# Changing a minibinder against an unannotated Actinomycetes protein

The target is an unannotated protein from an Actinomycetes bacterium, possibly a single domain of it.

Target sequence: MGKSGSGKSSIINSLLGFIPFTGRIEINGEELTPKHDELFSVLLQDDYLFATSIRENLKIGKPDATDRDLEQILEIVELADLIHKLPEGLDTHVGPLGYNFSGGEKQRMKLARLLLRNTPVFILDEPFEFLDANQVARIANKVSRVLANKTVIIVSHLELNIPSKVITLVH

Starting binder sequence: GIPVLNIDYEKQARIVKKSKSPEEALEKLKKEILSKLLENTGLPVVEEAEEYDDEDDKMRFKLIVGLIDRVIERIRKKVEAN

Modelled complex:
């Protein structure tokens, strides 16, 4: 087999966005180095969860995360109660073989995975998509406190009621 | 405070669609967003990453441009959907 769609797809996806499932990420034709991975955490709107457990998905953000680390971040994104009710808890499988999580629940899992990273810069593209207004208000405030000592940029079509510099367009 | 780019995609798509050249309108919008994001992140307003001396600033610029390109593409798709 002289071709591998998975390999080429991973490279193309890295060039088009900051996809976490590849060990290499390229932006505008430039490969991101391991040093860049230490500096930047990026959540893109089209990021996805892998077909594995919730635990393993979250540990992509922090491989040495303890169960306490995972529980604390799940409280921030308000998923702890849901996961506690699941028979397999953190070991619940994501995807067609496990529970069918809603778009908002998946978004919060992706956000939790990102927030486990310890980098100085965070870039969040529509991090609160699919959440209702009350969830956005509560979760955005908790996220702003978690990231208080970080450099953060957020793109959102939703109004976030957080201490922020709202950038508006002239038109 | 945290820089938040608040985007009304429908409004921006309507503005772009009413313009004489939607692609030029999108390019102007991209430049406007870029300058505002750079100003609010403490980076000098430039057009190319190579204008920075610091490699971390070059990379931050590239990430910001990548984010903006995704925003612009969402607006373009809304223009084309109508």
């Amino acid at each position: 087999m002289g071709k591998s769609g998975s390999g080429k797809s991973s490279i193309i996806n890295s060039l088009l966005g900051f996809i976490p499932f590849t060990g290499r990420i390229e932006i505008n034709g430039e490969e991101l180095t391991p040093k860049h991975d230490e500096l930047f955490s990026v959540l893109l709107q089209d990021d996805y969860l892998f077909a594995t457990s919730i635990r393993e998905n979250l540990k992509i953000g922090k491989p040495d995360a303890t169960d306490r680390d995972l529980e604390q971040i799940l409280e921030i994104v308000e998923l702890a109660d849901l996961i506690h009710k699941l028979p397999e808890g953190l070991d619940t499988h994501v995807g067609p073989l496990g529970y069918n999580f809603s778009g908002g629940e998946k978004q919060r899992m992706k956000l939790a995975r990102l927030l486990l990273r310890n980098t100085p810069v965070f870039i969040l593209d529509e991090p609160f998509e699919f959440l209702d207004a009350n969830q956005v208000a509560r979760i955005a405030n908790k996220v702003s406190r978690v990231l208080a000592n970080k450099t953060v940029i957020i793109v959102s079509h939703l109004e976030l009621n957080i201490p922020s510099k709202v950038i508006t367009l002239v038109h | 405070g945290i820089p938040v780019l608040n985007i009304d995609y429908e409004k921006q798509a309507r503005i772009v669609k009413k313009s004489k050249s939607p692609e030029e309108a999108l390019e102007k919008l991209k430049k406007e967003i870029l300058s505002k994001l750079l100003e609010n992140t403490g980076l000098p307003v430039v057009e190319e990453a190579e204008e920075y001396d610091d490699e971390d600033d070059k990379m931050r610029f590239k990430l910001i441009v990548g984010l903006i390109d995704r925003v612009i593409e969402r607006i373009r798709k809304k223009v084309e959907a109508n």

All structures and binding effects here, however believable, are computed and not measured.

## The N-terminal strand and its neighbouring helices

Mutant 1 combines V4M and R60K in the starting binder, the first parent. Binder V4, in the strand, lies against target I154 and L160 and forms backbone hydrogen bonds with target K165 and I167. Binder R60, in helix 3, grazes target F40. The mutant is predicted to bind much worse and is dropped. M4 keeps the valine's contacts and adds target S164, while K60 still only grazes F40. Methionine may suit the strand less than β-branched valine, but the contacts explain little, and neither change is tested alone.

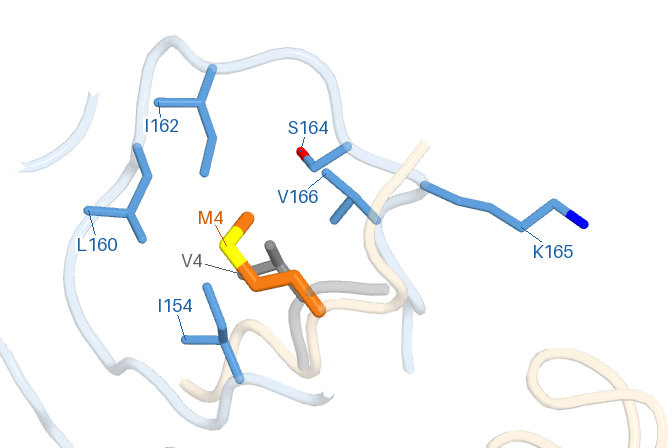
V4M with the old side chain in gray, the new one in orange, and target residues including I154, L160 and S164 in blue. Each close-up shows one of several predicted models, with close polar atoms joined by dashes; some don't hold up in repeat predictions, and the text doesn't count them.

Mutant 2 carries I2E and L67V. Binder I2 rests against target S144, V152 and I154, and binder L67, in helix 3, against target I123, D125 and V155. Predicted binding is far worse, and the parent stays. The mutant has no reliable placement on the target. A charge at a largely nonpolar site and a shorter side chain at 67 could each weaken the packing.

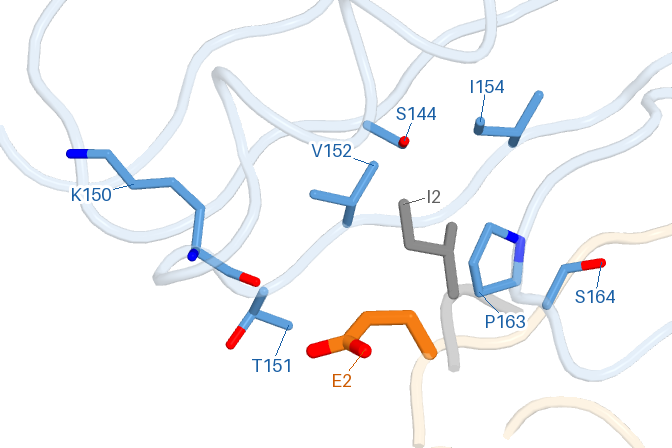
I2E laid onto the parent's pose, near target S144, V152 and I154.

Mutant 3 pairs K11E with R60H. Binder K11, in helix 1, hydrogen-bonds to the backbone of target H171, and R60 has only its marginal contact with F40. This pair is predicted to bind better and becomes the parent. E11 has no lasting partner, but H60 now sits against F40, and binder E32 and K36 gain contacts with target V170 and T168, respectively. The histidine ring may meet the phenylalanine better than a flexible arginine or lysine does, although K11E could also contribute.

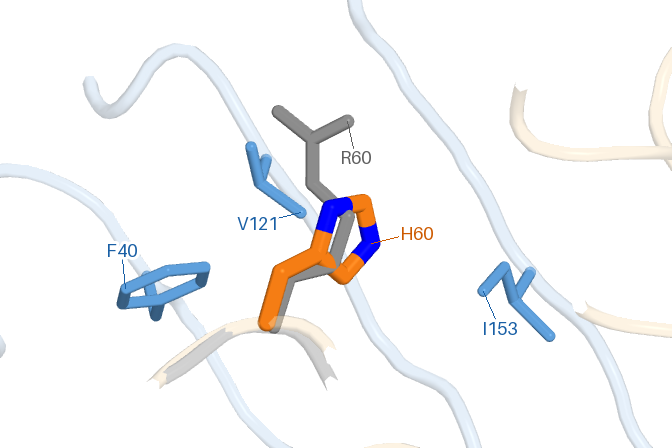
R60H beside target F40, V121 and I153.

## Helices 1 and 2 and the target's C-terminal stretch

Mutant 4 makes G1D and Q12N. Binder G1 skims target P163, S164 and K165, while binder Q12, in helix 1, leans on target L169. The mutant is predicted to bind far worse and is set aside. Its position on the target is uncertain. Asparagine is one methylene shorter and may not reach L169, or aspartate may fit poorly at the strand's tip.

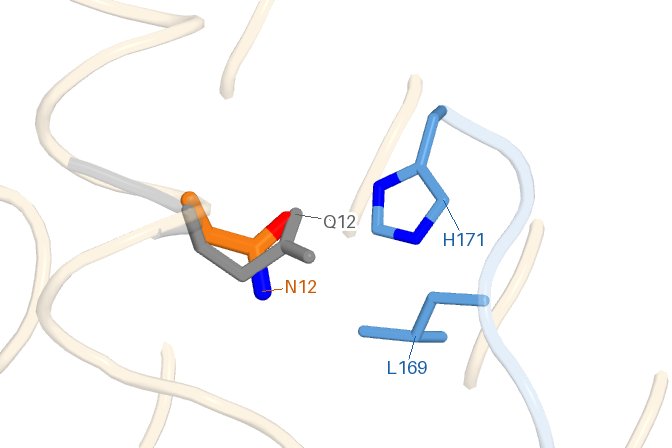
Q12N laid onto the parent's pose, near target L169 and H171.

Mutant 5 changes two neighbours in helix 2, E39K and N40E. Binder E39 has no consistent target contact, and binder N40 only brushes target K165 and I167. Together they are predicted to bind better, and this mutant is the new parent. E40 lies against both residues and forms a salt bridge with K165, while K39 stays free of the target. Binder H60 gains target V121, though the recently added V170 and T168 contacts disappear. An acid next to the target's lysine is the likeliest source of the gain, but an indirect effect of K39 remains possible.

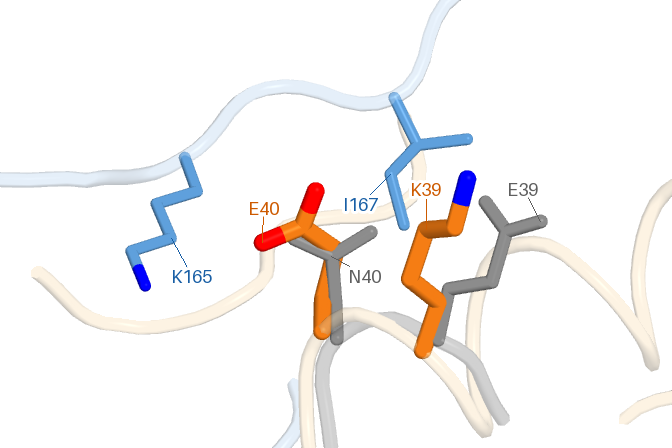
N40E and E39K, with target K165 and I167.

## Helix 3 and the surface around target D125

Mutant 6 is R74G alone. Binder R74 hydrogen-bonds to target Q45 and forms a salt bridge with target D125. The glycine version is predicted to bind much worse, so the parent is kept. G74 makes no stable contact and the binder moves, with Y9 leaving target H157 and M59 leaving target L32 and H36. The arginine appears to hold the whole binder in position, and glycine may also weaken the helix.

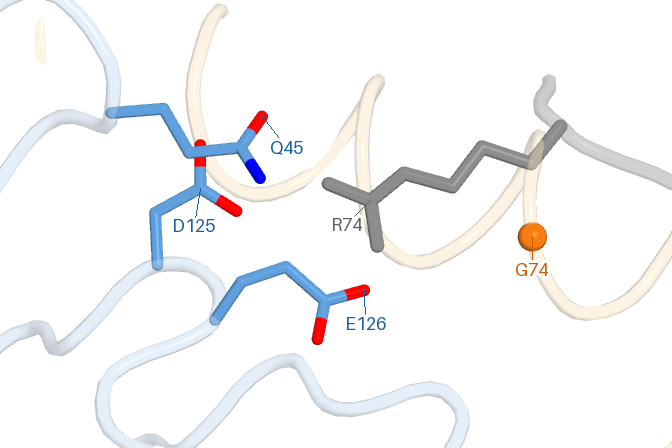
R74G beside target Q45, D125 and E126.

Mutant 7 is the single change L67F, at the binder leucine that meets target I123, D125 and V155. Binding is predicted to be far worse, and the change is discarded. No dependable complex emerges. Phenylalanine is also hydrophobic, so the likely problem is shape, with a rigid ring too bulky for the space leucine fills.

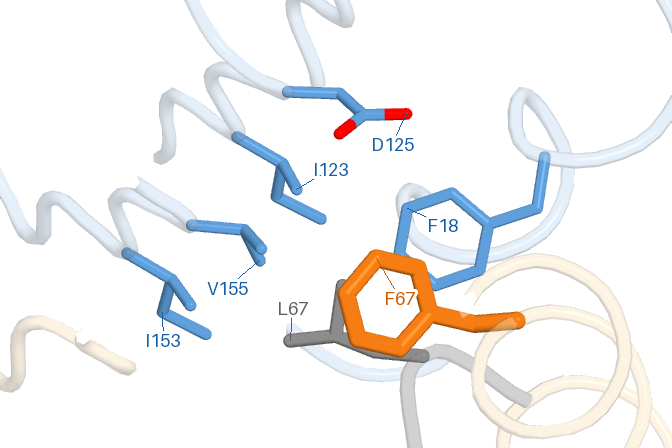
L67F among target F18, I123, D125, I153 and V155.

Mutant 8 combines E11D and R74Q. Binder E11 scarcely reaches target H171, whereas R74 engages target Q45 and D125. The prediction is much worse binding, and the parent stands. The binding mode is unresolved. Glutamine can hydrogen-bond but lacks arginine's reach and charge. Losing the D125 salt bridge would fit both this result and R74G, although E11D may add to the cost.

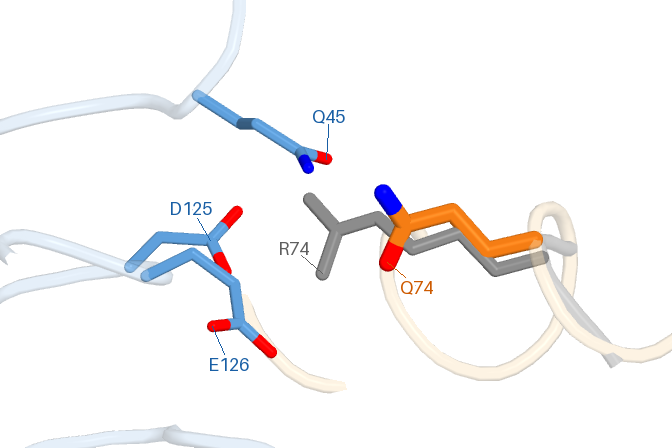
R74Q laid onto the parent's pose, near target Q45, D125 and E126.

## Helix contacts along the target's strands

Mutant 9 joins E32D to L67F. Binder E32, in helix 2, touches target L169, and L67 sits against target I123, D125 and V155. It is predicted to bind far worse and is not kept. Again there is no trustworthy placement. L67F does this by itself, so the mutant says little about aspartate at 32.

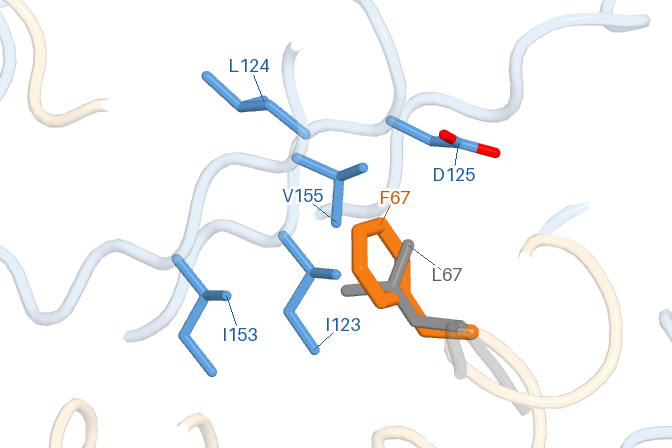
L67F laid onto the parent's pose, near target I123, D125 and V155.

Mutant 10 has Q12F and L37M. Binder Q12 contacts target L169, and binder L37, in helix 2, contacts target I167. Much worse binding is predicted, leaving the parent in place. The binder settles differently, with F12 finding no regular partner and M37 just skimming target I153. Both original contacts are gone, which suggests that hydrophobic side chains here also need a matching shape. The two effects cannot be separated.

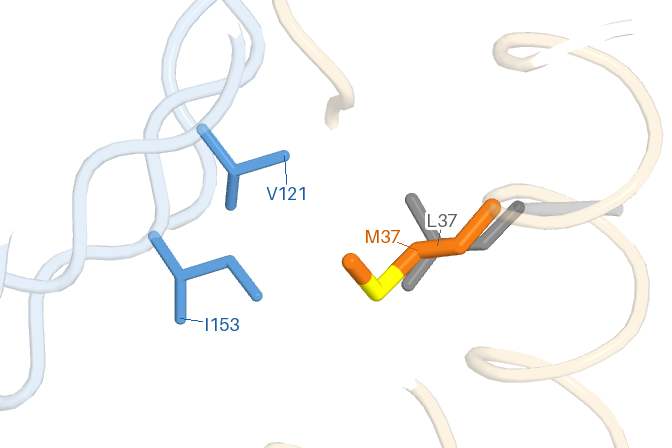
L37M with the parent laid onto the mutant's pose, near target V121 and I153.

Mutant 11 is D69A, in helix 3, where the binder's aspartate makes only glancing contact with target N28. It is predicted to bind far worse and is dropped. The mutant cannot be placed with confidence. So faint a contact does not explain the result. D69 might instead support the binder's own fold or charge balance.

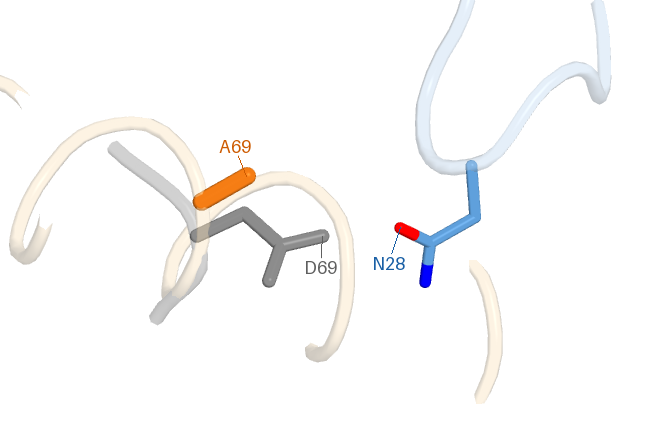
D69A laid onto the parent's pose, near target N28.

Mutant 12 introduces L5N and I33R. Binder L5 forms backbone hydrogen bonds with target I154 and S156, and its side chain meets target V155, I167 and L169. Binder I33, in helix 2, also meets L169. The pair is predicted to bind much worse, and the parent is unchanged. No well-defined complex results. Both changes put polar groups into a hydrophobic cluster, where they probably give up water without finding replacement partners.

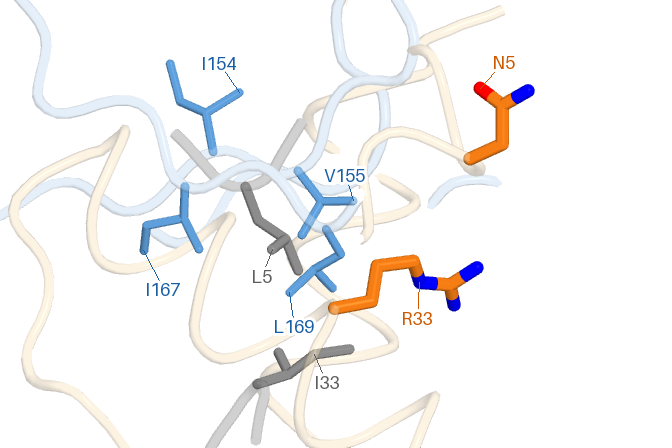
L5N and I33R laid onto the parent's pose, near target I154, V155, I167 and L169.

## Strand pairing and target I167

Mutant 13 is P3I. Binder P3 has one partner, target I154, through a backbone hydrogen bond. The mutant is predicted to bind better and takes over as the parent. I3 keeps that bond, adds another to target V152, and lays its side chain against target I167. Binder G1 now pairs with the backbone of target K150 and V152, although binder I2 loses its bond to target P163. Proline has no backbone NH to donate, so replacing it with strand-favoring isoleucine probably lets the pairing extend to the binder's N-terminus.

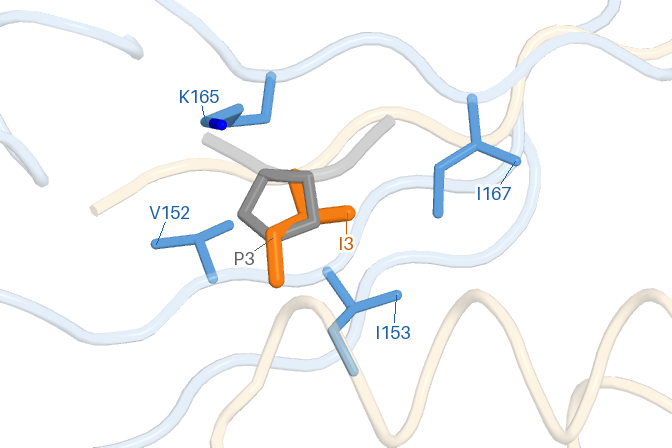
P3I beside target V152, I153, K165 and I167.

Mutant 14 is K36I, in helix 2, where the binder's lysine rests on target I167. Predicted binding is about the same, and the parent is retained. I36 also touches I167, but binder L37 and E40 lose their contacts with it. The isoleucine seems to redistribute the packing without adding to it.

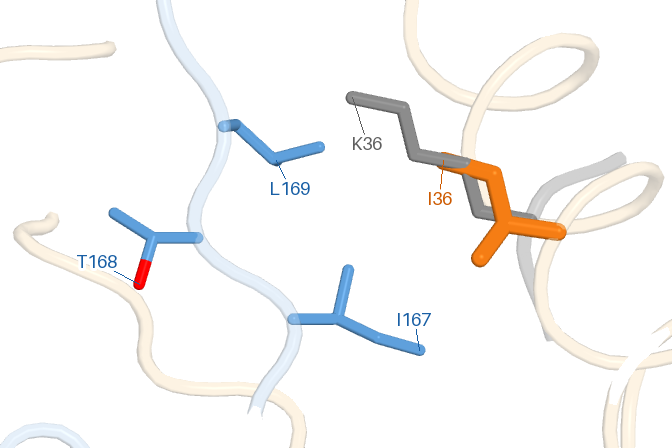
K36I beside target I167, T168 and L169.

## The charged side of helix 3

Mutant 15 combines K62R and R70Y. Binder K62 forms a salt bridge with target E30, while binder R70 lies against target L44 and pairs with target D46. This mutant is predicted to bind worse and is not carried forward. R62 has no persistent partner. Y70 keeps L44 and hydrogen-bonds to target D125 and the Q45 backbone. Binder I7 and D8 gain contacts with target H157, but binder Y9 loses H157 and E126. The new contacts apparently fail to repay these losses and the two missing salt bridges, though neither change is isolated.

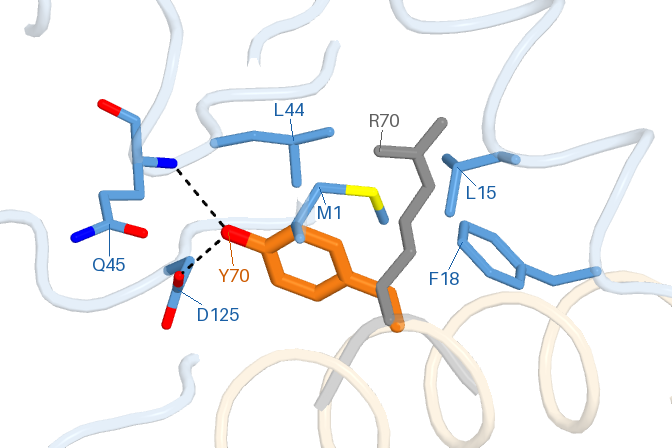
R70Y with the parent laid onto the mutant's pose, near target L44, Q45 and D125.

## The resulting complex

The best design is mutant 13, which carries P3I, K11E, E39K, N40E and R60H. It is predicted to bind far better than the starting binder, with a confidently modelled interface.

Final binder sequence: GIIVLNIDYEEQARIVKKSKSPEEALEKLKKEILSKLLKETGLPVVEEAEEYDDEDDKMHFKLIVGLIDRVIERIRKKVEAN

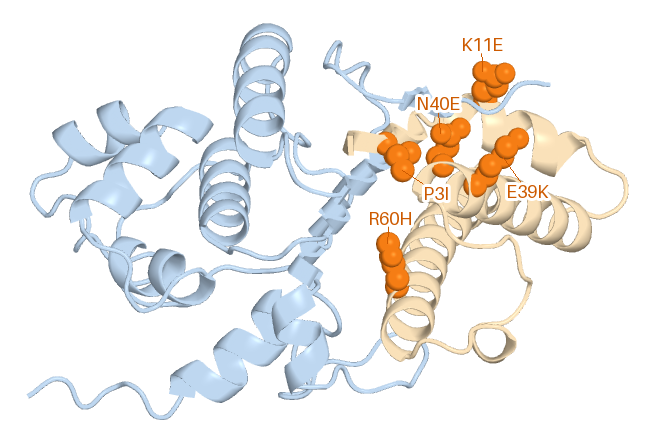
The whole final complex, with the target in pale blue, the binder in pale orange, and side chains that differ from the start as orange spheres.

## What the target wants from a binder

The predictions favor a binder strand that pairs with target K150–S156 on one side and K165–I167 on the other. Isoleucine serves better than proline at binder position 3. Binder I2, V4, L5, I33 and L37 cover the nonpolar target residues V152, I154, V155, I167 and L169, and mutants that include a polar replacement at 2, 5 or 33 fare badly. Position 36 accepts lysine or isoleucine.

On helix 3, the predictions favor leucine at 67 against target I123 and V155, and a long, positive arginine at 74 for target Q45 and D125. Histidine at 60 beside target F40 and glutamate at 40 beside target K165 also look helpful, though each arrives with a second change. Binder K62 and R70 appear worth keeping opposite target E30 and D46.

The predictions argue against an aromatic ring at 67, giving up the charge at 74, and treating a faint contact such as binder D69 as free to change.